# Editing a minibinder against an integrative and conjugative element protein

Target, an integrative and conjugative element protein (possibly one domain of it): MTIIERLEEKVTRQESKVARETEKLADYREQLETAMFATFKRRQSISHMSFEEALDHAFGRERQFDDSEFRKDEMSE

Starting minibinder: SRLQDEFARLFFLAVHLVQRGREDDLDEIARLIDEAKAKADEIDAEPDGEISPSTKEAVNRAQDRLVEHFDELKRRLAAQ

Computed backbone of the complex, before any changes:
């Protein structure tokens, strides 16, 4: 086996390791997505919050206006 | 509905990642936003008797806010 063939094998093995770790990351992200959704459903059920309310409050009250001449449509809770 | 649940799964994970604010998450956030937008479009295409106009508006408003927060995050990270 030539030195080039040995190096090619090392590259292939490393690529396989990266692929495996990438798949693990995707699996963990899917698990996180499922856990976040389960937490959201539990909170919605406990607080009697509608689907629409949960969406509107996802970023909390930080979705004020950027500014000064604040109007009657202020959304502070 | 199934579509609302599918949107919520994507949306709230995206919100979580945007609020966490890590540069390493930017590509994943963009992916989640694109997938959430596709679900929002499916919701908007449903008959009004199946999904109310009020719900469609809330979904689209939430999606728009998510995009705005993502753009803000990208600007903050680029200024560092």
């Amino acid at each position: 086996m030539t030195i080039i063939e040995r190096l090619e094998e090392k590259v292939t093995r490393q690529e396989s390791k990266v692929a495996r770790e990438t798949e693990k990351l995707a699996d963990y992200r899917e698990q996180l997505e499922t856990a976040m959704f389960a937490t959201f459903k539990r909170r919605q059920s406990i607080s009697h919050m509608s689907f629409e309310e949960a969406l509107d409050h996802a970023f909390g009250r930080e979705r004020q206006f950027d500014d000064s001449e604040f109007r009657k449509d202020e959304m502070s809770e | 509905s199934r579509l609302q649940d599918e949107f919520a799964r994507l949306f709230f994970l995206a919100v979580h990642l945007v609020q966490r604010g890590r540069e390493d998450d930017l590509d994943e956030i963009a992916r989640l936003i694109d997938e959430a937008k596709a679900k929002a479009d499916e919701i908007d295409a449903e008959p009004d008797g199946e999904i109310s106009p009020s719900t469609k508006e809330a979904v689209n408003r939430a999606q728009d806010r998510l995009v705005e927060h993502f753009d803000e995050l990208k600007r903050r990270l680029a200024a560092q």

Every structure and binding outcome here is predicted by computation, not measured.

## Round 1: H69K

Problem: Relative to the starting design, would H69K be expected to raise or lower binding?

Solution: Neither; predicted binding stays about the same. His69, on binder helix 3, rests against target Phe59, and lysine keeps that contact, plausibly through its hydrocarbon stem. The starting sequence remains the working design.

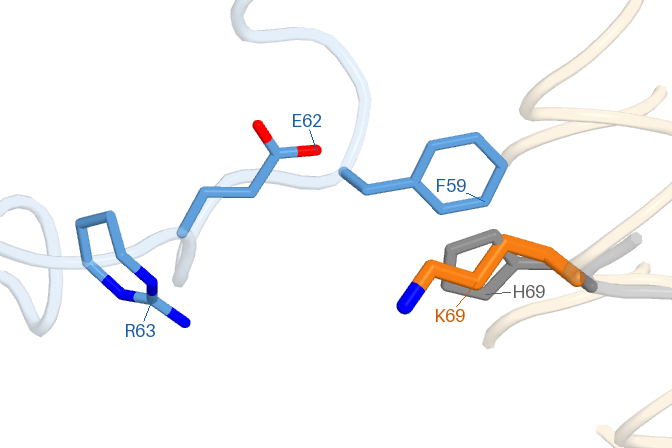
H69K near target Phe59, Glu62 and Arg63, with the old side chain gray, the new one orange and target residues blue. Throughout, dashed lines are the polar contacts of just the one model drawn; only those that persist from model to model count as bonds in the text.

## Round 2: L10K

Problem: Should L10K be avoided?

Solution: No, it boosts predicted binding. Leu10, on binder helix 1, only grazes target Glu33, whereas lysine lies against it and forms a salt bridge. Giving this acidic residue a positive partner probably explains the gain. L10K enters the working design.

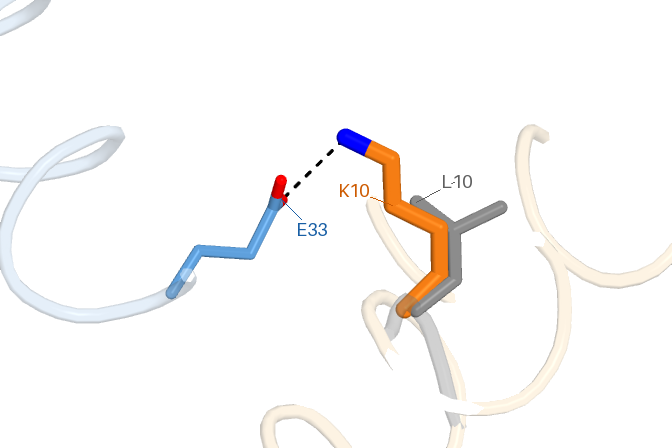
L10K beside target Glu33.

## Round 3: Q4F

Problem: What is the verdict on Q4F?

Solution: Strongly detrimental to predicted binding. Gln4, near the start of binder helix 1, contacts target Phe51. The phenylalanine variant cannot be placed reliably on the target, so its contacts offer no explanation. The working design keeps Gln4.

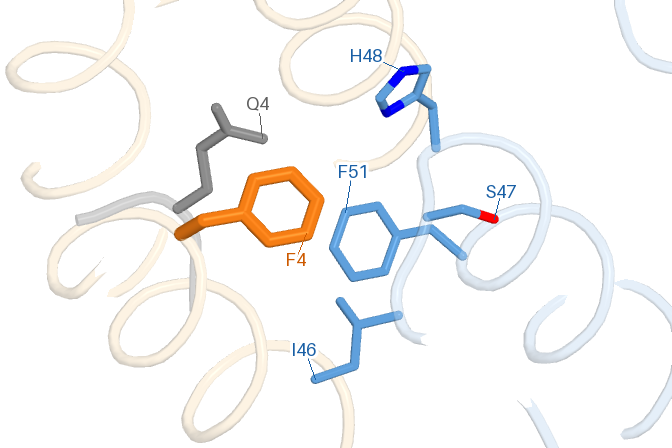
Q4F with target Ile46, Ser47, His48 and Phe51.

## Round 4: S54D

Problem: Does S54D strengthen binding to the target?

Solution: No, modeled binding stays about the same. Ser54, on binder helix 3, hydrogen bonds to target Glu52. Aspartate hardly touches that residue, and binder Thr55 also loses its backbone hydrogen bond to it. These two bonds appear dispensable, but with nothing gained, Ser54 stays.

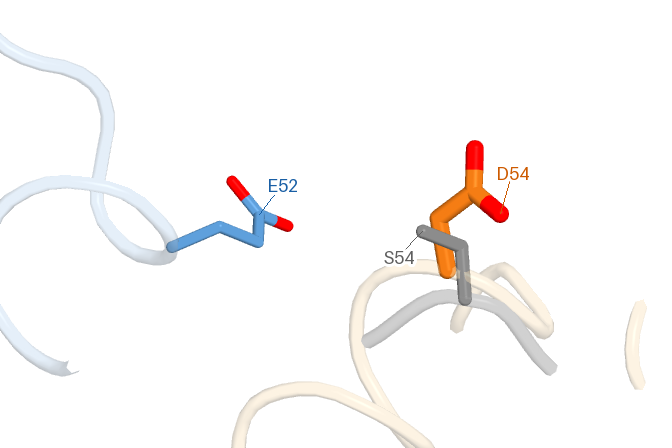
S54D next to target Glu52.

## Round 5: R9H

Problem: Compared with the working design, is R9H likely to raise or lower binding?

Solution: Lower it, according to the prediction. Arg9, on binder helix 1, lies against target Glu33 and Phe37, forming a salt bridge with Glu33 and a hydrogen bond to Thr34. Histidine retains only the Phe37 contact, probably because it is shorter and mostly uncharged. Arg9 is kept.

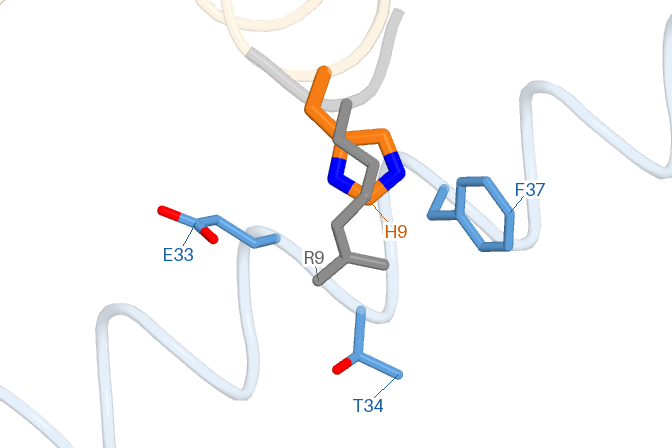
R9H with target Glu33, Thr34 and Phe37.

## Round 6: L13R

Problem: Should L13R be avoided?

Solution: Yes, predicted binding drops. Leu13, on binder helix 1, touches target Leu32 and Glu33. Arginine keeps only the Leu32 contact, and binder Arg9 loses its salt bridge to Glu33. Another positive side chain here seems to disturb the existing charge pairing. Leu13 stays.

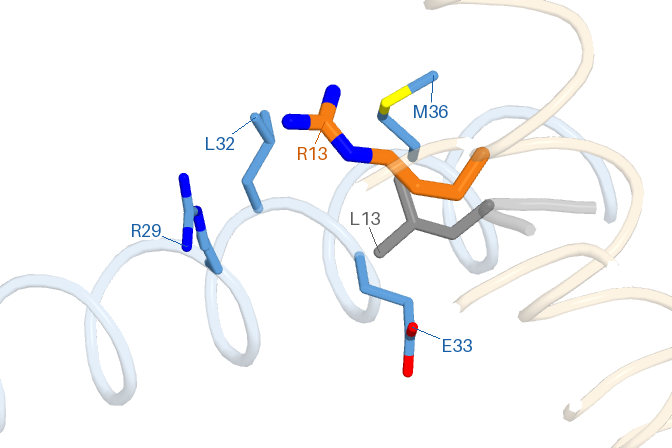
L13R among target Arg29, Leu32, Glu33 and Met36.

## Round 7: L66W

Problem: What is the verdict on L66W?

Solution: Detrimental, as modeled. Leu66, on binder helix 3, sits against target Phe59. Tryptophan may be too bulky for this spot, but the variant's predicted arrangement is too uncertain to confirm that. The edit is set aside.

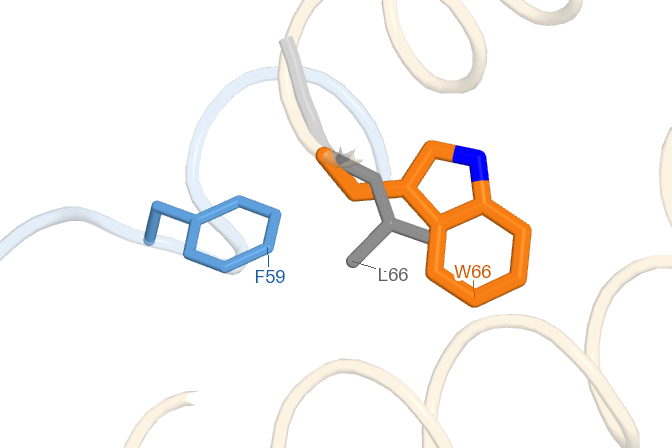
L66W beside target Phe59.

## Round 8: L66G

Problem: Does L66G strengthen binding?

Solution: No, binding is predicted to weaken. Glycine gives up nearly all of binder Leu66's contact with target Phe59. Binder Gln19 also loses touch with that ring, while Phe11 gains contact. Lost packing and glycine's tendency to destabilize helices could both contribute. Leu66 remains.

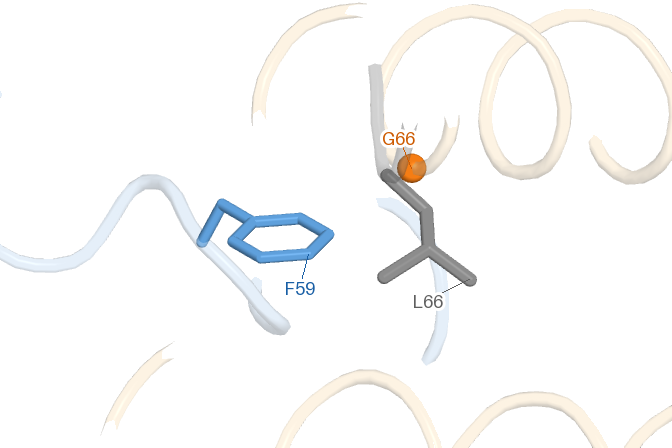
L66G near target Phe59.

## Round 9: E28F

Problem: Would E28F be expected to raise or lower binding relative to the working design?

Solution: Raise it, and by a large predicted margin. Glu28, on binder helix 2, contacts target Arg29 and forms a salt bridge with it. Phenylalanine gives up the bridge but still lies against the arginine. An aromatic face can offer arginine broad packing and cation–π attraction, which may outweigh a charge pair that competes with water. E28F joins L10K in the working design.

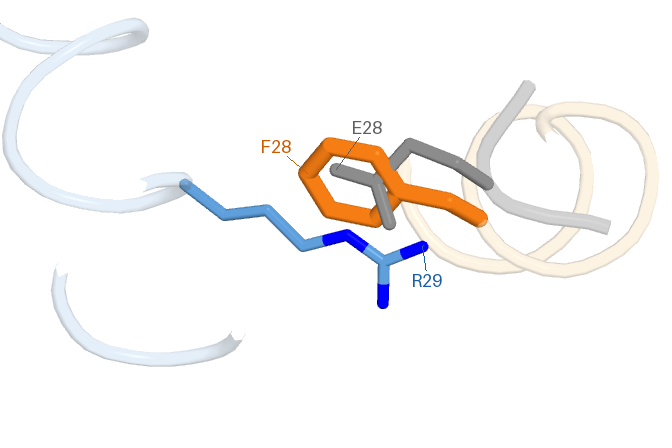
E28F beside target Arg29.

## Round 10: Q19Y

Problem: Should Q19Y be avoided?

Solution: Not necessarily; it is predicted to be neutral. Gln19, on binder helix 1, already touches target Phe59. Tyrosine does too, and binder Phe11 gains contact with the same ring, yet the extra aromatic surface brings no evident benefit. Gln19 stays.

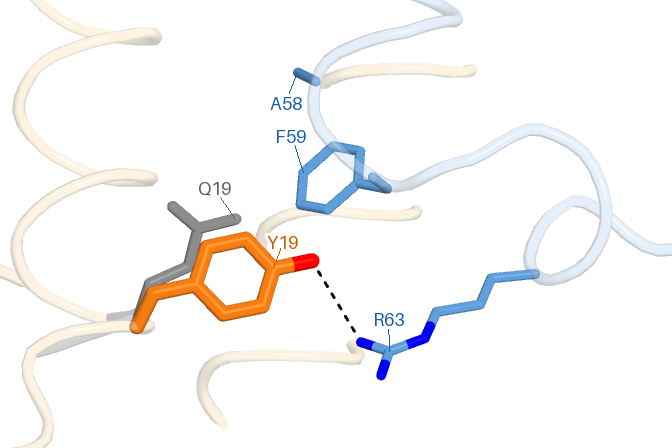
Q19Y with target Ala58, Phe59 and Arg63, the old binder superimposed on the new pose.

## Round 11: R9M

Problem: What is the verdict on R9M?

Solution: Detrimental to computed binding. Methionine preserves binder Arg9's contact with target Phe37 but loses the salt bridge to Glu33 and the hydrogen bond to Thr34. The binder's own Leu32 now touches target Glu33, and binder Glu35 brings a like charge near it. As with histidine, packing alone seems unable to replace the polar interactions. Arg9 is retained.

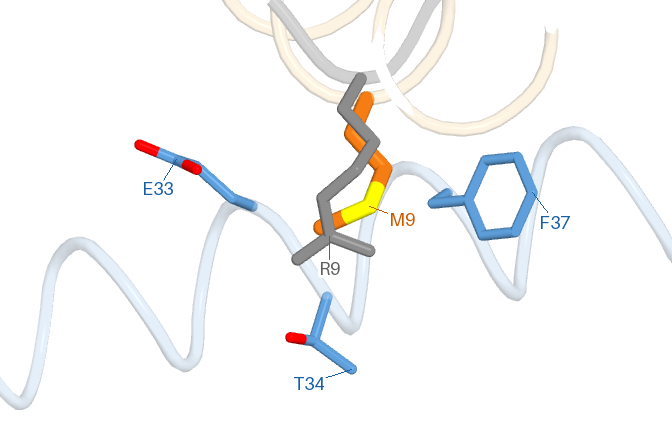
R9M with target Glu33, Thr34 and Phe37.

## Round 12: F28Q

Problem: Does F28Q strengthen binding to the target?

Solution: No, predicted binding gets much weaker. Glutamine still contacts target Arg29, as binder Phe28 does, so contact alone does not explain the difference. Since both glutamate and neutral glutamine fare far worse than phenylalanine, the ring itself probably matters. Phe28 stays.

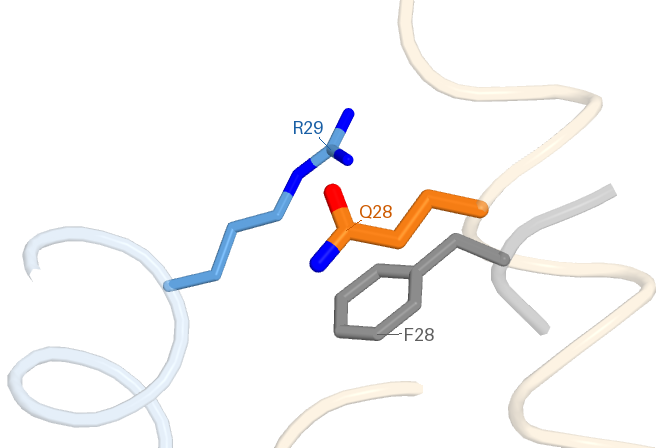
F28Q next to target Arg29.

## Round 13: K10A

Problem: Is K10A likely to raise or lower binding relative to the working design?

Solution: It is expected to lower it. Alanine has neither the reach nor the charge of binder Lys10, so the salt bridge and most of the contact with target Glu33 disappear. Binder Glu35 also ends up near Glu33, where it may be repelled. Like the comparison with leucine, this points to the value of the charge pair. Lys10 is kept.

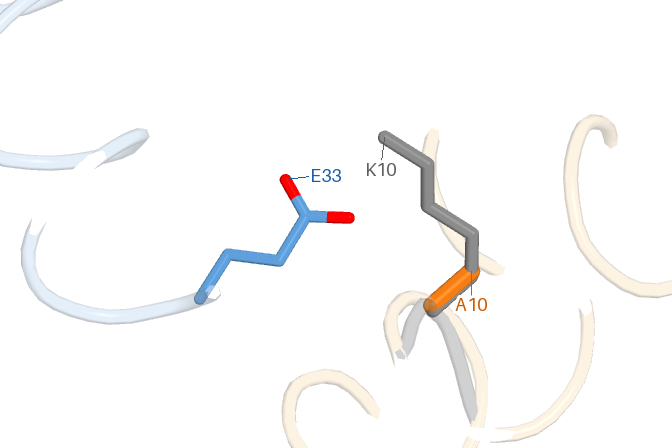
K10A beside target Glu33.

## Round 14: H16W

Problem: Should H16W be avoided?

Solution: Yes, modeled binding falls. His16, on binder helix 1, rests on target Met36, and so does tryptophan, leaving the cause unclear. The larger ring may shift its surroundings, since binder Glu35 now sits near the similarly charged target Glu33. His16 remains.

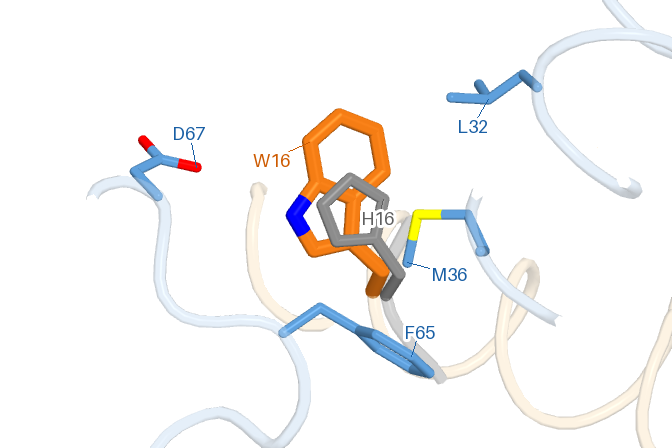
H16W among target Leu32, Met36, Phe65 and Asp67.

## Round 15: L66Q

Problem: What is the verdict on L66Q?

Solution: Neutral in the prediction. Glutamine maintains binder Leu66's contact with target Phe59, and binder Phe11 also reaches that ring. Taken with tryptophan and glycine, this suggests that moderate size matters more here than strict hydrophobicity. The working design keeps Leu66.

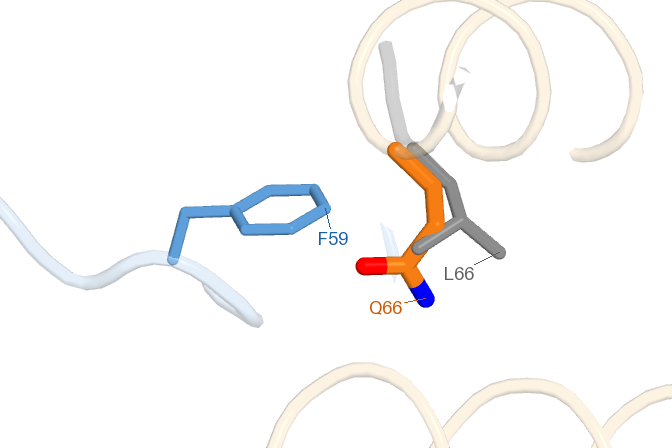
L66Q beside target Phe59.

## Round 16: H69K

Problem: With L10K and E28F in place, does H69K strengthen binding?

Solution: No, predicted binding is again about the same. Lysine keeps binder His69's contact with target Phe59 and this time adds a salt bridge to target Glu62. The attraction may be offset by the cost of drawing both charges away from water. His69 stays.

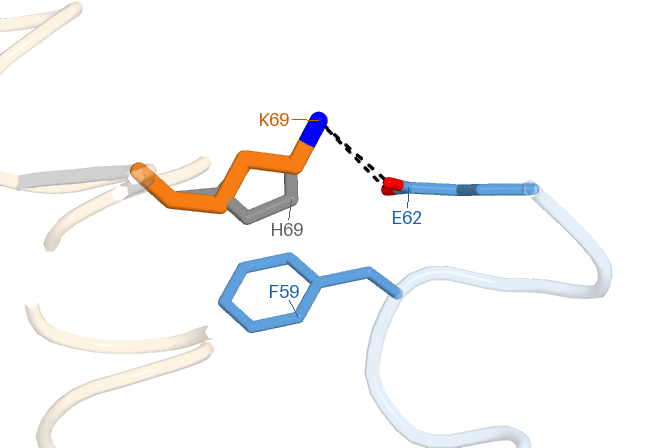
H69K with target Phe59 and Glu62, the old binder superimposed on the new pose.

## Round 17: F12V

Problem: Would F12V be expected to raise or lower binding relative to the working design?

Solution: Raise it, by the prediction. Phe12, on binder helix 1, contacts target Phe40, Ala54, Leu55 and Ala58, whereas valine contacts Met36 and Phe40. Elsewhere, binder Phe11 gains contact with target Phe59, binder Leu66 loses it, and binder Val15 leaves target Ala58. The contacts do not clearly explain the gain, though a smaller side chain may let the helix settle more comfortably. F12V is carried forward.

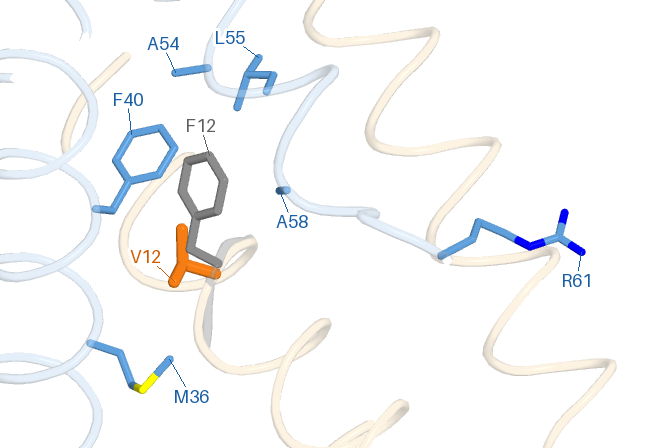
F12V among target Met36, Phe40, Ala54, Leu55, Ala58 and Arg61.

## Round 18: L13F

Problem: Should L13F be avoided?

Solution: Not necessarily; its computed effect is neutral. Phenylalanine keeps binder Leu13's contacts with target Leu32 and Glu33 and extends to Arg29 and Met36. The site seems to accommodate a larger hydrophobic group without rewarding it. Leu13 stays.

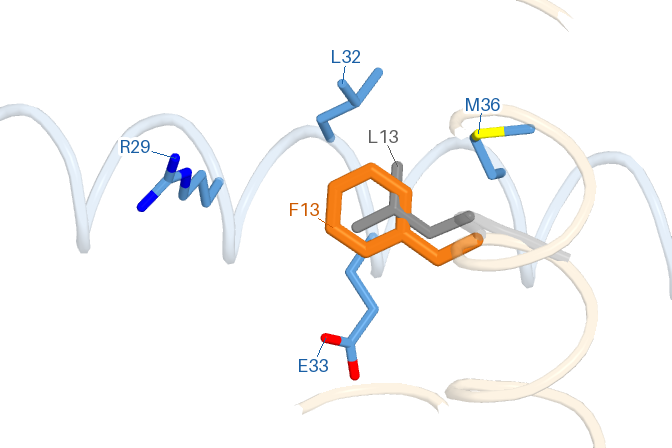
L13F among target Arg29, Leu32, Glu33 and Met36.

## The final design: L10K, F12V and E28F

The best design overall carries L10K, F12V and E28F. It is predicted to bind far better than the start, and its interface is modeled with confidence.

Final sequence: SRLQDEFARKFVLAVHLVQRGREDDLDFIARLIDEAKAKADEIDAEPDGEISPSTKEAVNRAQDRLVEHFDELKRRLAAQ

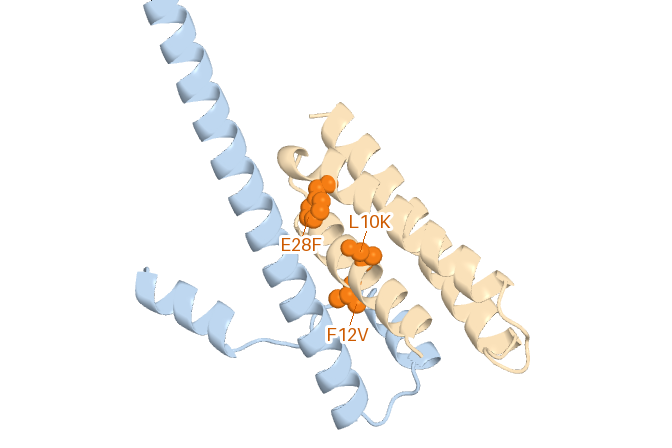
The whole final complex, with the target pale blue, the binder pale orange and the side chains changed by L10K, F12V and E28F as orange spheres.

## What this target wants from a binder

The predictions favor an aromatic ring at binder position 28, against target Arg29, where phenylalanine far outperforms glutamate and glutamine. They also favor long, positive side chains at positions 9 and 10: Arg9 and Lys10 both pair with target Glu33, and Arg9 also engages Thr34 and Phe37.

Much of the remaining modeled interface is hydrophobic. Binder helix 1 covers target Leu32, Met36, Phe37 and Phe40, and shares Phe51, Leu55 and Phe59 with helix 3. Here the predictions favor compact valine over phenylalanine at binder position 12, leucine or phenylalanine at 13, and a medium-sized side chain at 66, although that position is tested only before F12V. The edits tried at 19, 54 and 69 make little difference.

The predictions argue against phenylalanine at binder position 4, tryptophan at 16 or 66, glycine at 66, arginine at 13, and removing either positive partner of target Glu33. Extra contacts or a new salt bridge do not reliably improve predicted binding, so each side chain's size and chemistry need to suit its particular site.